# Side-chain changes in a minibinder for a DnaA N-terminal domain

The target is a DnaA N-terminal domain-containing protein from Heyndrickxia.

Target sequence: MTHSKKIHTEKVGLWEEVLDELKLSLEPNAIKTWFSKATIDRLSENEMLVCAVNEFSADWIRKHFQADLEKAVCKVLDQKVRIHISVQSSK

Starting minibinder: QLDEDIEYFVEVLYNIVDYLEENSGDSWEEIISFMRYIFDNYIEDADEEEAEKYREELQEIEEELYEKLNR

The predicted pose of the binder on its target:
Amino acid sequence: MTHSKKIHTEKVGLWEEVLDELKLSLEPNAIKTWFSKATIDRLSENEMLVCAVNEFSADWIRKHFQADLEKAVCKVLDQKVRIHISVQSSK
Amino acid sequence: QLDEDIEYFVEVLYNIVDYLEENSGDSWEEIISFMRYIFDNYIEDADEEEAEKYREELQEIEEELYEKLNR
């Protein structure tokens, strides 16, 4: 089996691939502002958590970029993945 | 393009000001630092004239924020 084209990439590599996909449709400043400091956690094969740096950023991503993020993840993983947006622990 | 980028920058920052009013006393330093981070991202690729325009808008927004803080 091709090992890097399936659903089980490492979190860091996965996020970098998603960011590269987002760059095809989003401006670099948007990537830096909203996504470059975000972290991810894969909850299951079909669910992924994106943790924004603060609640304002999380709300902004949900409102303006939810569809773009889901589309990018879907393209990278070649499957539908539900994206949940939450906030990083500040402490 | 530039006018749209500046309008978007201003929209984002005024939404941050609104957020701070609703959440006064909590995480203000982190959110204010986030405003600076956003500004830094917008001027990173800007020429000197563009950067000055972003700086002027940020200053106006910061003045409004200080007025709200000191009311």

All structures and binding outcomes here are computer predictions, not measurements.

## Step 1: Val12 to Ile and Ile31 to Lys

The pair ranks lower than the starting design, which remains the baseline. Originally, Val12 in the binder's first helix rests against target Trp34 and Trp60, while Ile31 in the second helix meets target Asn54. The variant has no reliably predicted pose, so neither the extra bulk nor the new charge can be singled out.

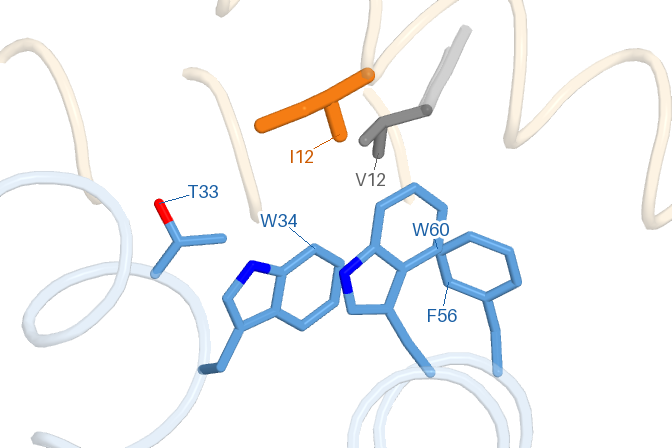
Val12 to Ile near target Thr33, Trp34, Phe56 and Trp60, with the old side chain gray, the new one orange and target residues blue. The close-ups each come from a single predicted structure, whose polar contacts are dashed; the description keeps to bonds found in a majority of the models.

## Step 2: Tyr19 to Trp

This change comes out ahead in the prediction and is carried forward. Tyrosine, in the first helix, lies against target Phe56. Tryptophan keeps that contact, reaches target Glu55 and forms a hydrogen bond with Asp59. Its broader ring system and NH donor plausibly suit a patch where aromatic and acidic side chains meet.

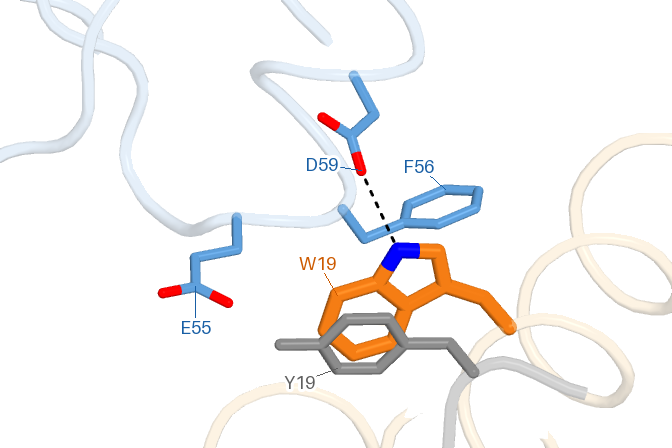
Tyr19 to Trp beside target Glu55, Phe56 and Asp59.

## Step 3: Asn15 to Ala, Ile31 to Leu and Tyr42 to Phe

Together these rank higher, and all three enter the baseline. Ala15 retains asparagine's contacts with target Phe56 and Trp60. Leu31 keeps target Asn54 and adds Phe56, while Phe42, like the tyrosine, sits against target Asn29. Shedding polar groups and packing more around Phe56 may outweigh the loss of binder Trp19's hydrogen bond, but the individual contributions are unknown.

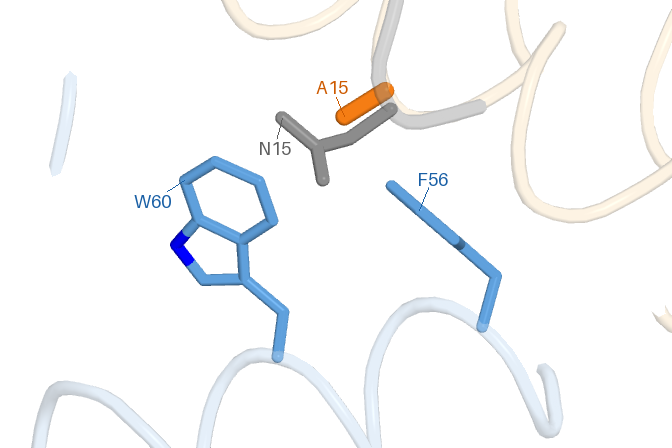
Asn15 to Ala beside target Phe56 and Trp60.

## Step 4: Glu30 to Asp and Glu44 to Ile

The variant falls far behind in the prediction. In the binder's second helix, Glu30 grazes target Val53 and Asn54, and Glu44 forms a salt bridge with target Lys32. Neither replacement holds a steady contact, and the binder shifts position. Losing the charge pair is a plausible cause, although shortening residue 30 may also matter.

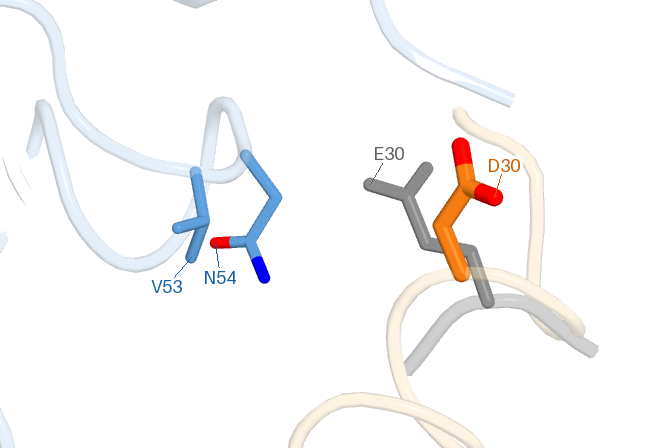
Glu30 to Asp near target Val53 and Asn54.

## Step 5: Glu11 to Asp, Ile16 to Lys and Phe42 to Met

This combination ranks far lower than the baseline. Before the changes, binder Glu11 brushes target Trp60, Ile16 packs against target Phe56, and Phe42 meets target Asn29. Afterward the model cannot place the binder with confidence. A charge in place of hydrophobic packing at position 16 is one suspect among the three.

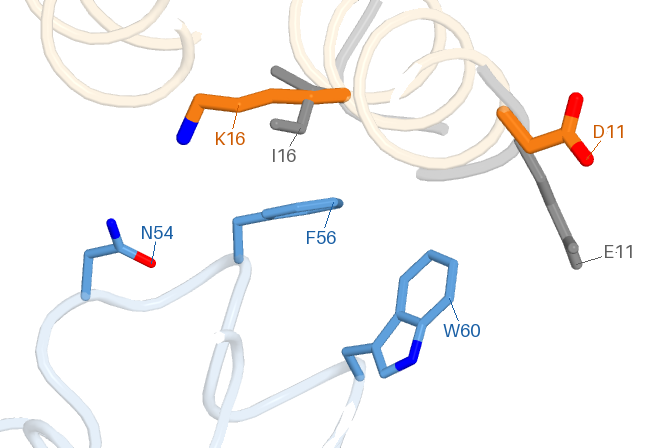
Ile16 to Lys and Glu11 to Asp near target Asn54, Phe56 and Trp60.

## Step 6: Ile38 to Val and Phe42 to Val

These two also come out far behind in the prediction, with no dependable pose. In the baseline, binder Ile38 covers target Thr33 and Phe42 touches target Asn29. Valine is nonpolar but smaller than either, so the second helix may no longer fill the space against this target helix.

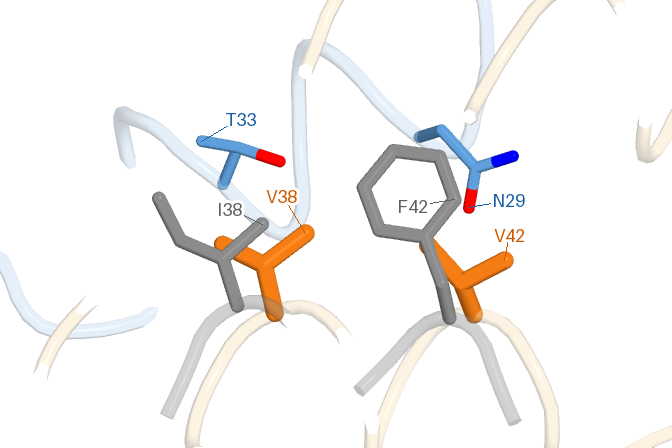
Ile38 to Val and Phe42 to Val near target Asn29 and Thr33, with the variant laid onto the earlier pose.

## Step 7: Phe34 to Glu

The change ranks far lower. The binder's phenylalanine packs against target Trp34, Val53 and Phe56, and glutamate exchanges all of this for a hydrogen bond to target Asn54. Binder Leu31 and Ile38 lose contacts too. The hydrogen bond probably cannot repay the cost of placing a charge against a nonpolar patch.

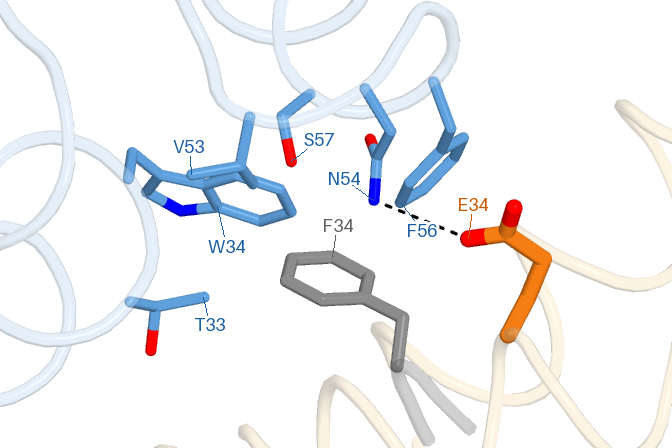
Phe34 to Glu among target Trp34, Val53, Asn54 and Phe56.

## Step 8: Tyr37 to Asp and Asn41 to Leu

The pair comes out ahead in the prediction and becomes the baseline. Binder Asp37 touches target Lys37, as tyrosine did, and may benefit from the opposite charge, though no salt bridge appears. Leu41 gives up asparagine's backbone-mediated hydrogen bond with target Lys32 and only skims Lys32 and Ser36.

Elsewhere, binder Tyr8 gains packing against target Asn29 and Thr33, Val12 trades target Trp60 for Phe56, and Phe34 loses target Phe56. The benefit may lie in this rearrangement, and cannot be assigned to either change.

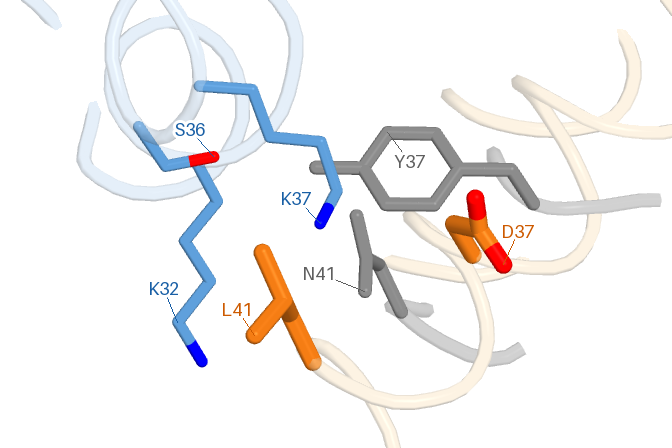
Tyr37 to Asp and Asn41 to Leu beside target Lys32, Ser36 and Lys37.

## Step 9: Leu2 to Phe, Met35 to Ala and Ile43 to Thr

The variant ranks about level, so the baseline stays. None of these binder positions holds a steady target contact before or after, which may explain the tolerance. Contacts gained and lost elsewhere make no clear net difference.

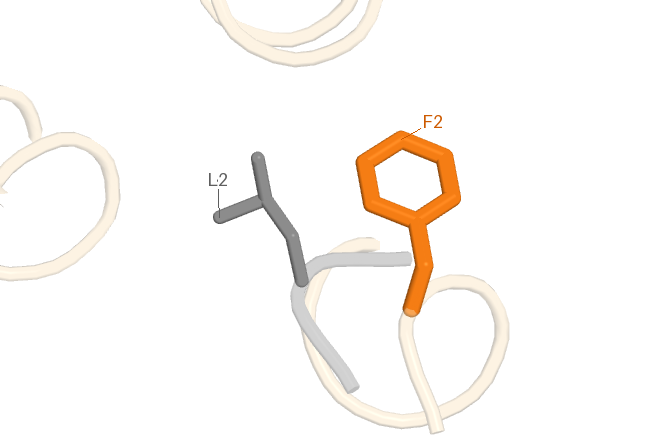
Leu2 to Phe, with no target residue close enough to draw.

## Step 10: Ile16 to Ala

This single change ranks lower. Both side chains touch target Phe56, so the contact survives. Alanine, however, offers only a methyl group, and presumably covers the ring less well or gives neighboring binder residues less support.

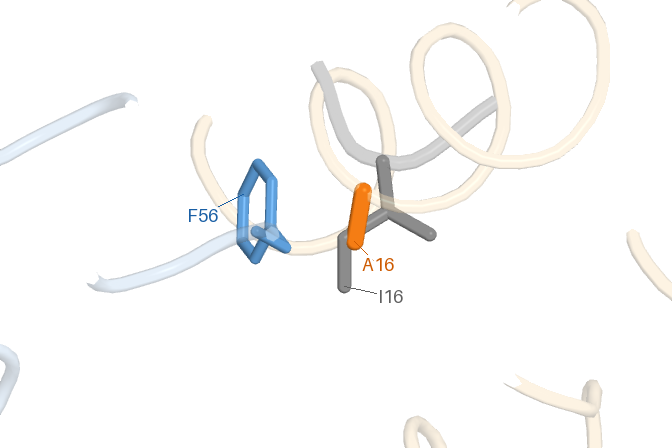
Ile16 to Ala beside target Phe56.

## Step 11: Phe34 to Met, Ile38 to Lys and Leu41 to Tyr

The prediction puts this trio far behind and finds no trustworthy pose. In the baseline, binder Phe34 meets target Trp34 and Val53, Ile38 meets target Thr33 and Lys37, and Leu41 lies lightly against target Lys32 and Ser36. A new lysine near the target's lysines could be repelled, but its effect cannot be separated from the other changes.

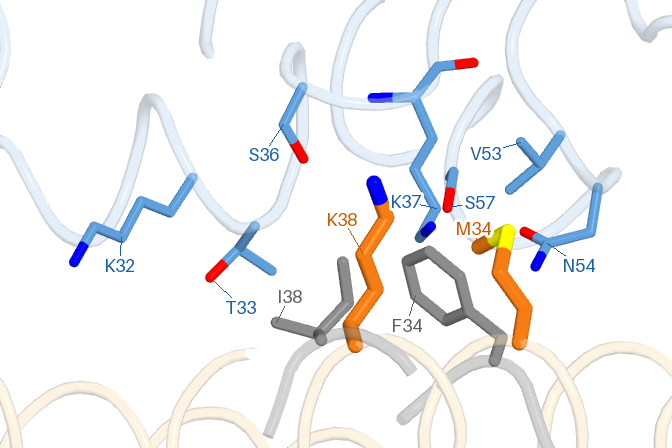
Phe34 to Met and Ile38 to Lys near target Thr33, Lys37 and Val53, with the variant laid onto the earlier pose.

## Step 12: Val12 to Ala

Alanine comes out behind in the prediction. Valine packs against target Trp34 and Phe56, whereas the shorter side chain hardly reaches them. Removing valine's branches probably leaves a gap beside these rings.

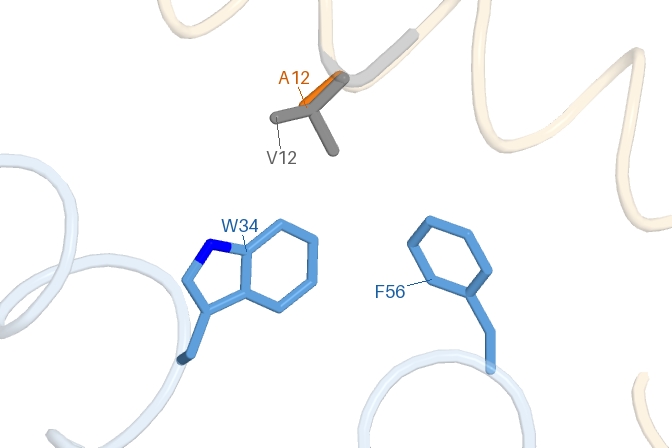
Val12 to Ala beside target Trp34 and Phe56.

## Step 13: Asp5 to His, Ile16 to Met and Ile38 to Leu

The combination ranks far lower. Binder His5 turns a glancing contact with target Asn29 into a hydrogen bond, and Met16 stays against target Phe56. Leu38 keeps target Thr33 but loses Lys37, and binder Asp26 and Asp37 also lose packing. Side-chain shape may matter at positions 16 and 38, although these contacts do not fully explain so large a drop.

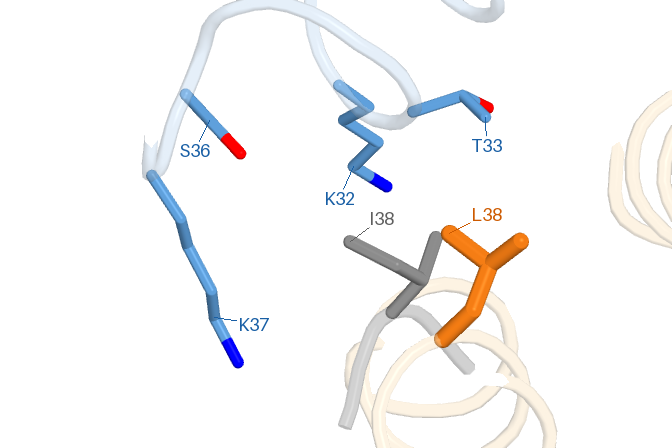
Ile38 to Leu near target Lys32, Thr33, Ser36 and Lys37.

## Step 14: Tyr8 to Phe, Asp26 to Arg and Leu31 to Lys

These changes come out behind in the prediction, and the pose moves. Binder Phe8 retains target Asn29 and Ala30 but loses Thr33 and tyrosine's hydrogen bond to target Trp34. In the binder's loop, Asp26 bonds to the backbone of target Glu55 and Phe56; arginine replaces these bonds with a salt bridge to Glu55. Lys31 loses leucine's hold on target Asn54 and Phe56. The new charge pair apparently cannot offset the combined losses.

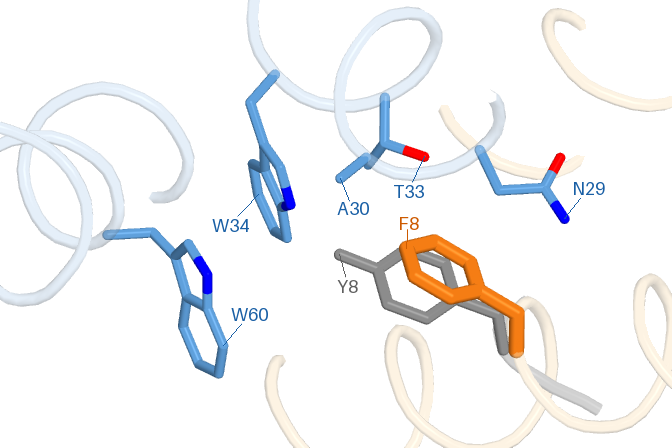
Tyr8 to Phe near target Asn29, Ala30, Thr33 and Trp34.

## Step 15: Phe34 to Ser

Serine ranks far lower than phenylalanine. Packing against target Trp34 and Val53 gives way to faint contact with Val53 and Asn54, and binder Asp26 loses its hydrogen bond to the target Phe56 backbone. Taken with step 7, this suggests that binder position 34 needs nonpolar bulk.

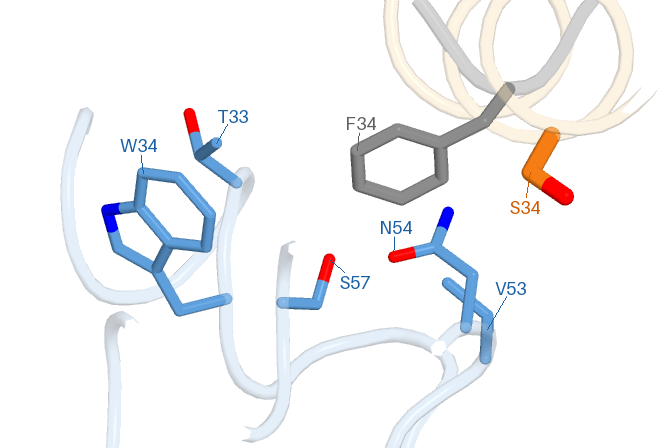
Phe34 to Ser among target Trp34, Val53 and Asn54.

## Step 16: Val10 to Ala and Ile16 to Ala

The pair lands far behind in the prediction, further than Ile16 to Ala alone. Binder Ala16 still touches target Phe56, and position 10 has no steady target contact in either form. The added cost may be indirect, perhaps through the binder's own packing; binder Asp37 also loses touch with target Lys37.

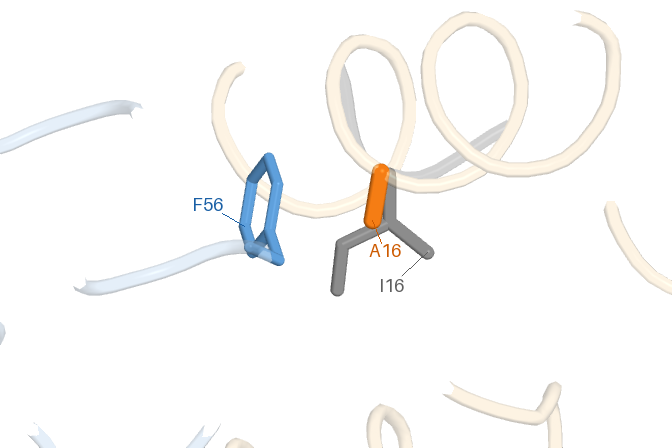
Ile16 to Ala beside target Phe56.

## Step 17: Ile16 to Ala and Ile38 to Gln

This pairing also ranks far lower. Binder Ala16 keeps target Phe56, while Gln38 keeps target Thr33 but loses Lys37. Binder Ala15 and Leu31 lose contacts, though Asp37 gains a salt bridge to target Lys37. Since the drop exceeds that of step 10, polar glutamine appears to be a poor substitute for isoleucine, at least alongside Ala16.

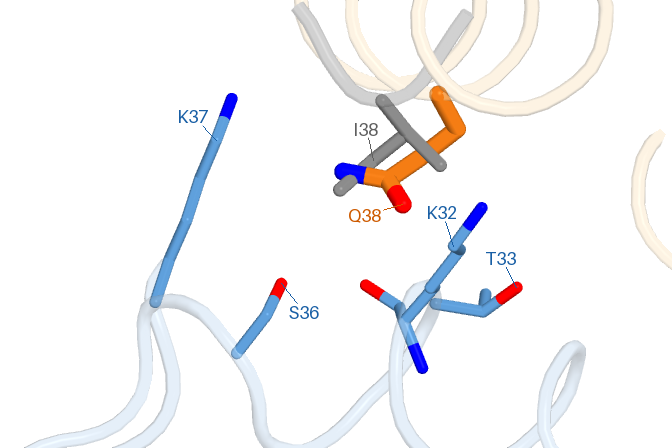
Ile38 to Gln near target Lys32, Thr33, Ser36 and Lys37.

## Step 18: Asp5 to Glu and Phe34 to Leu

The prediction leaves this variant roughly even, and the baseline is retained. Binder Glu5 forms a salt bridge with target Lys32, where aspartate only grazed Asn29. Leu34 packs against target Asn54 and Phe56 instead of Trp34 and Val53, while binder Asp26 loses contacts. Leucine may supply enough nonpolar bulk, or the salt bridge may hide a cost.

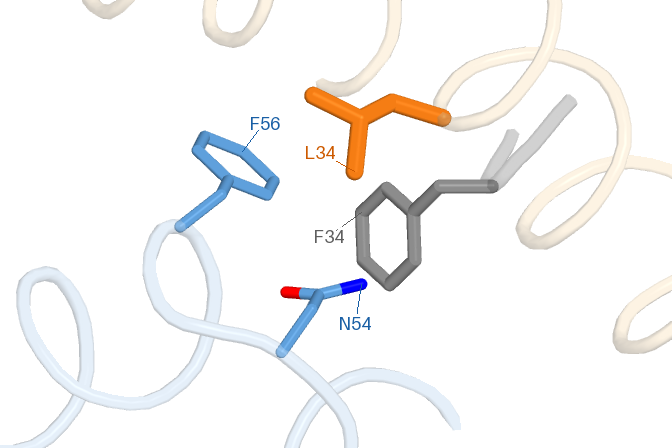
Phe34 to Leu beside target Asn54 and Phe56, with the old binder laid onto the new pose.

## Step 19: Tyr8 to Arg

Arginine ranks lower. The binder's tyrosine lies against target Asn29, Ala30 and Thr33 and hydrogen-bonds to Trp34. Arginine gives these up for a salt bridge to target Glu27, which seems to be worth less than a well-seated ring.

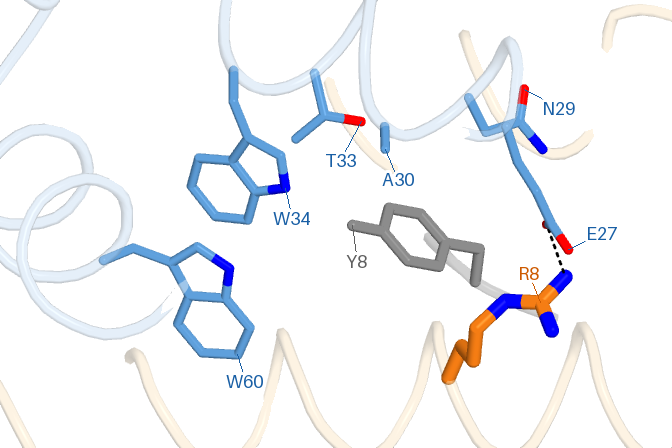
Tyr8 to Arg near target Glu27, Asn29, Ala30, Thr33 and Trp34.

## The final design

The best design is the baseline from step 8, carrying Asn15 to Ala, Tyr19 to Trp, Ile31 to Leu, Tyr37 to Asp, Asn41 to Leu and Tyr42 to Phe. It ranks far higher than the start, with a confidently predicted interface in which binder Trp19 again hydrogen-bonds to target Asp59.

Final minibinder: QLDEDIEYFVEVLYAIVDWLEENSGDSWEELISFMRDIFDLFIEDADEEEAEKYREELQEIEEELYEKLNR

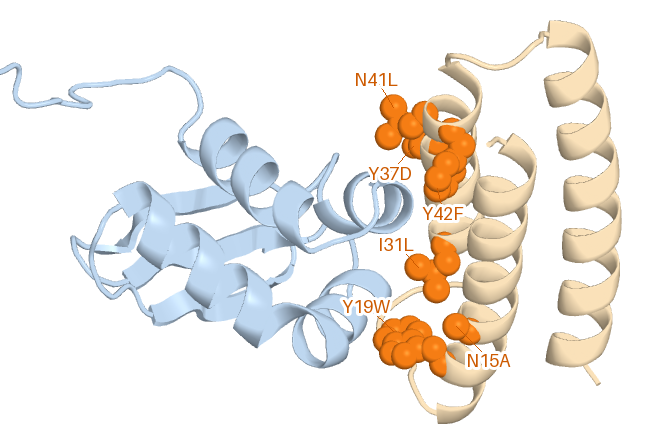
The final complex, with the target pale blue, the binder pale orange and side chains that differ from the start as orange spheres.

## What this target wants from a binder

The predictions favor nonpolar coverage of target Trp34, Val53, Phe56 and Trp60. Binder Val12, Ala15, Ile16, Leu31 and Phe34 supply it. Positions 12 and 16 prefer more bulk than alanine, and position 34 favors a large hydrophobic side chain, with leucine a possible alternative.

Around this patch, the predictions favor rings that both pack and form hydrogen bonds: binder Tyr8 toward target Trp34, and Trp19 toward target Asp59. Binder Asp26 holds the backbone of target Glu55 and Phe56. Along the target's Asn29 to Lys37 stretch, the favored binder residues are nonpolar Ile38 and Phe42 and acidic Asp37, with Glu44 also worth keeping, though all were changed only in combinations.

The predictions argue against shrinking the packed side chains, putting polar or charged groups in their place, or giving up a close fit to gain a salt bridge or hydrogen bond.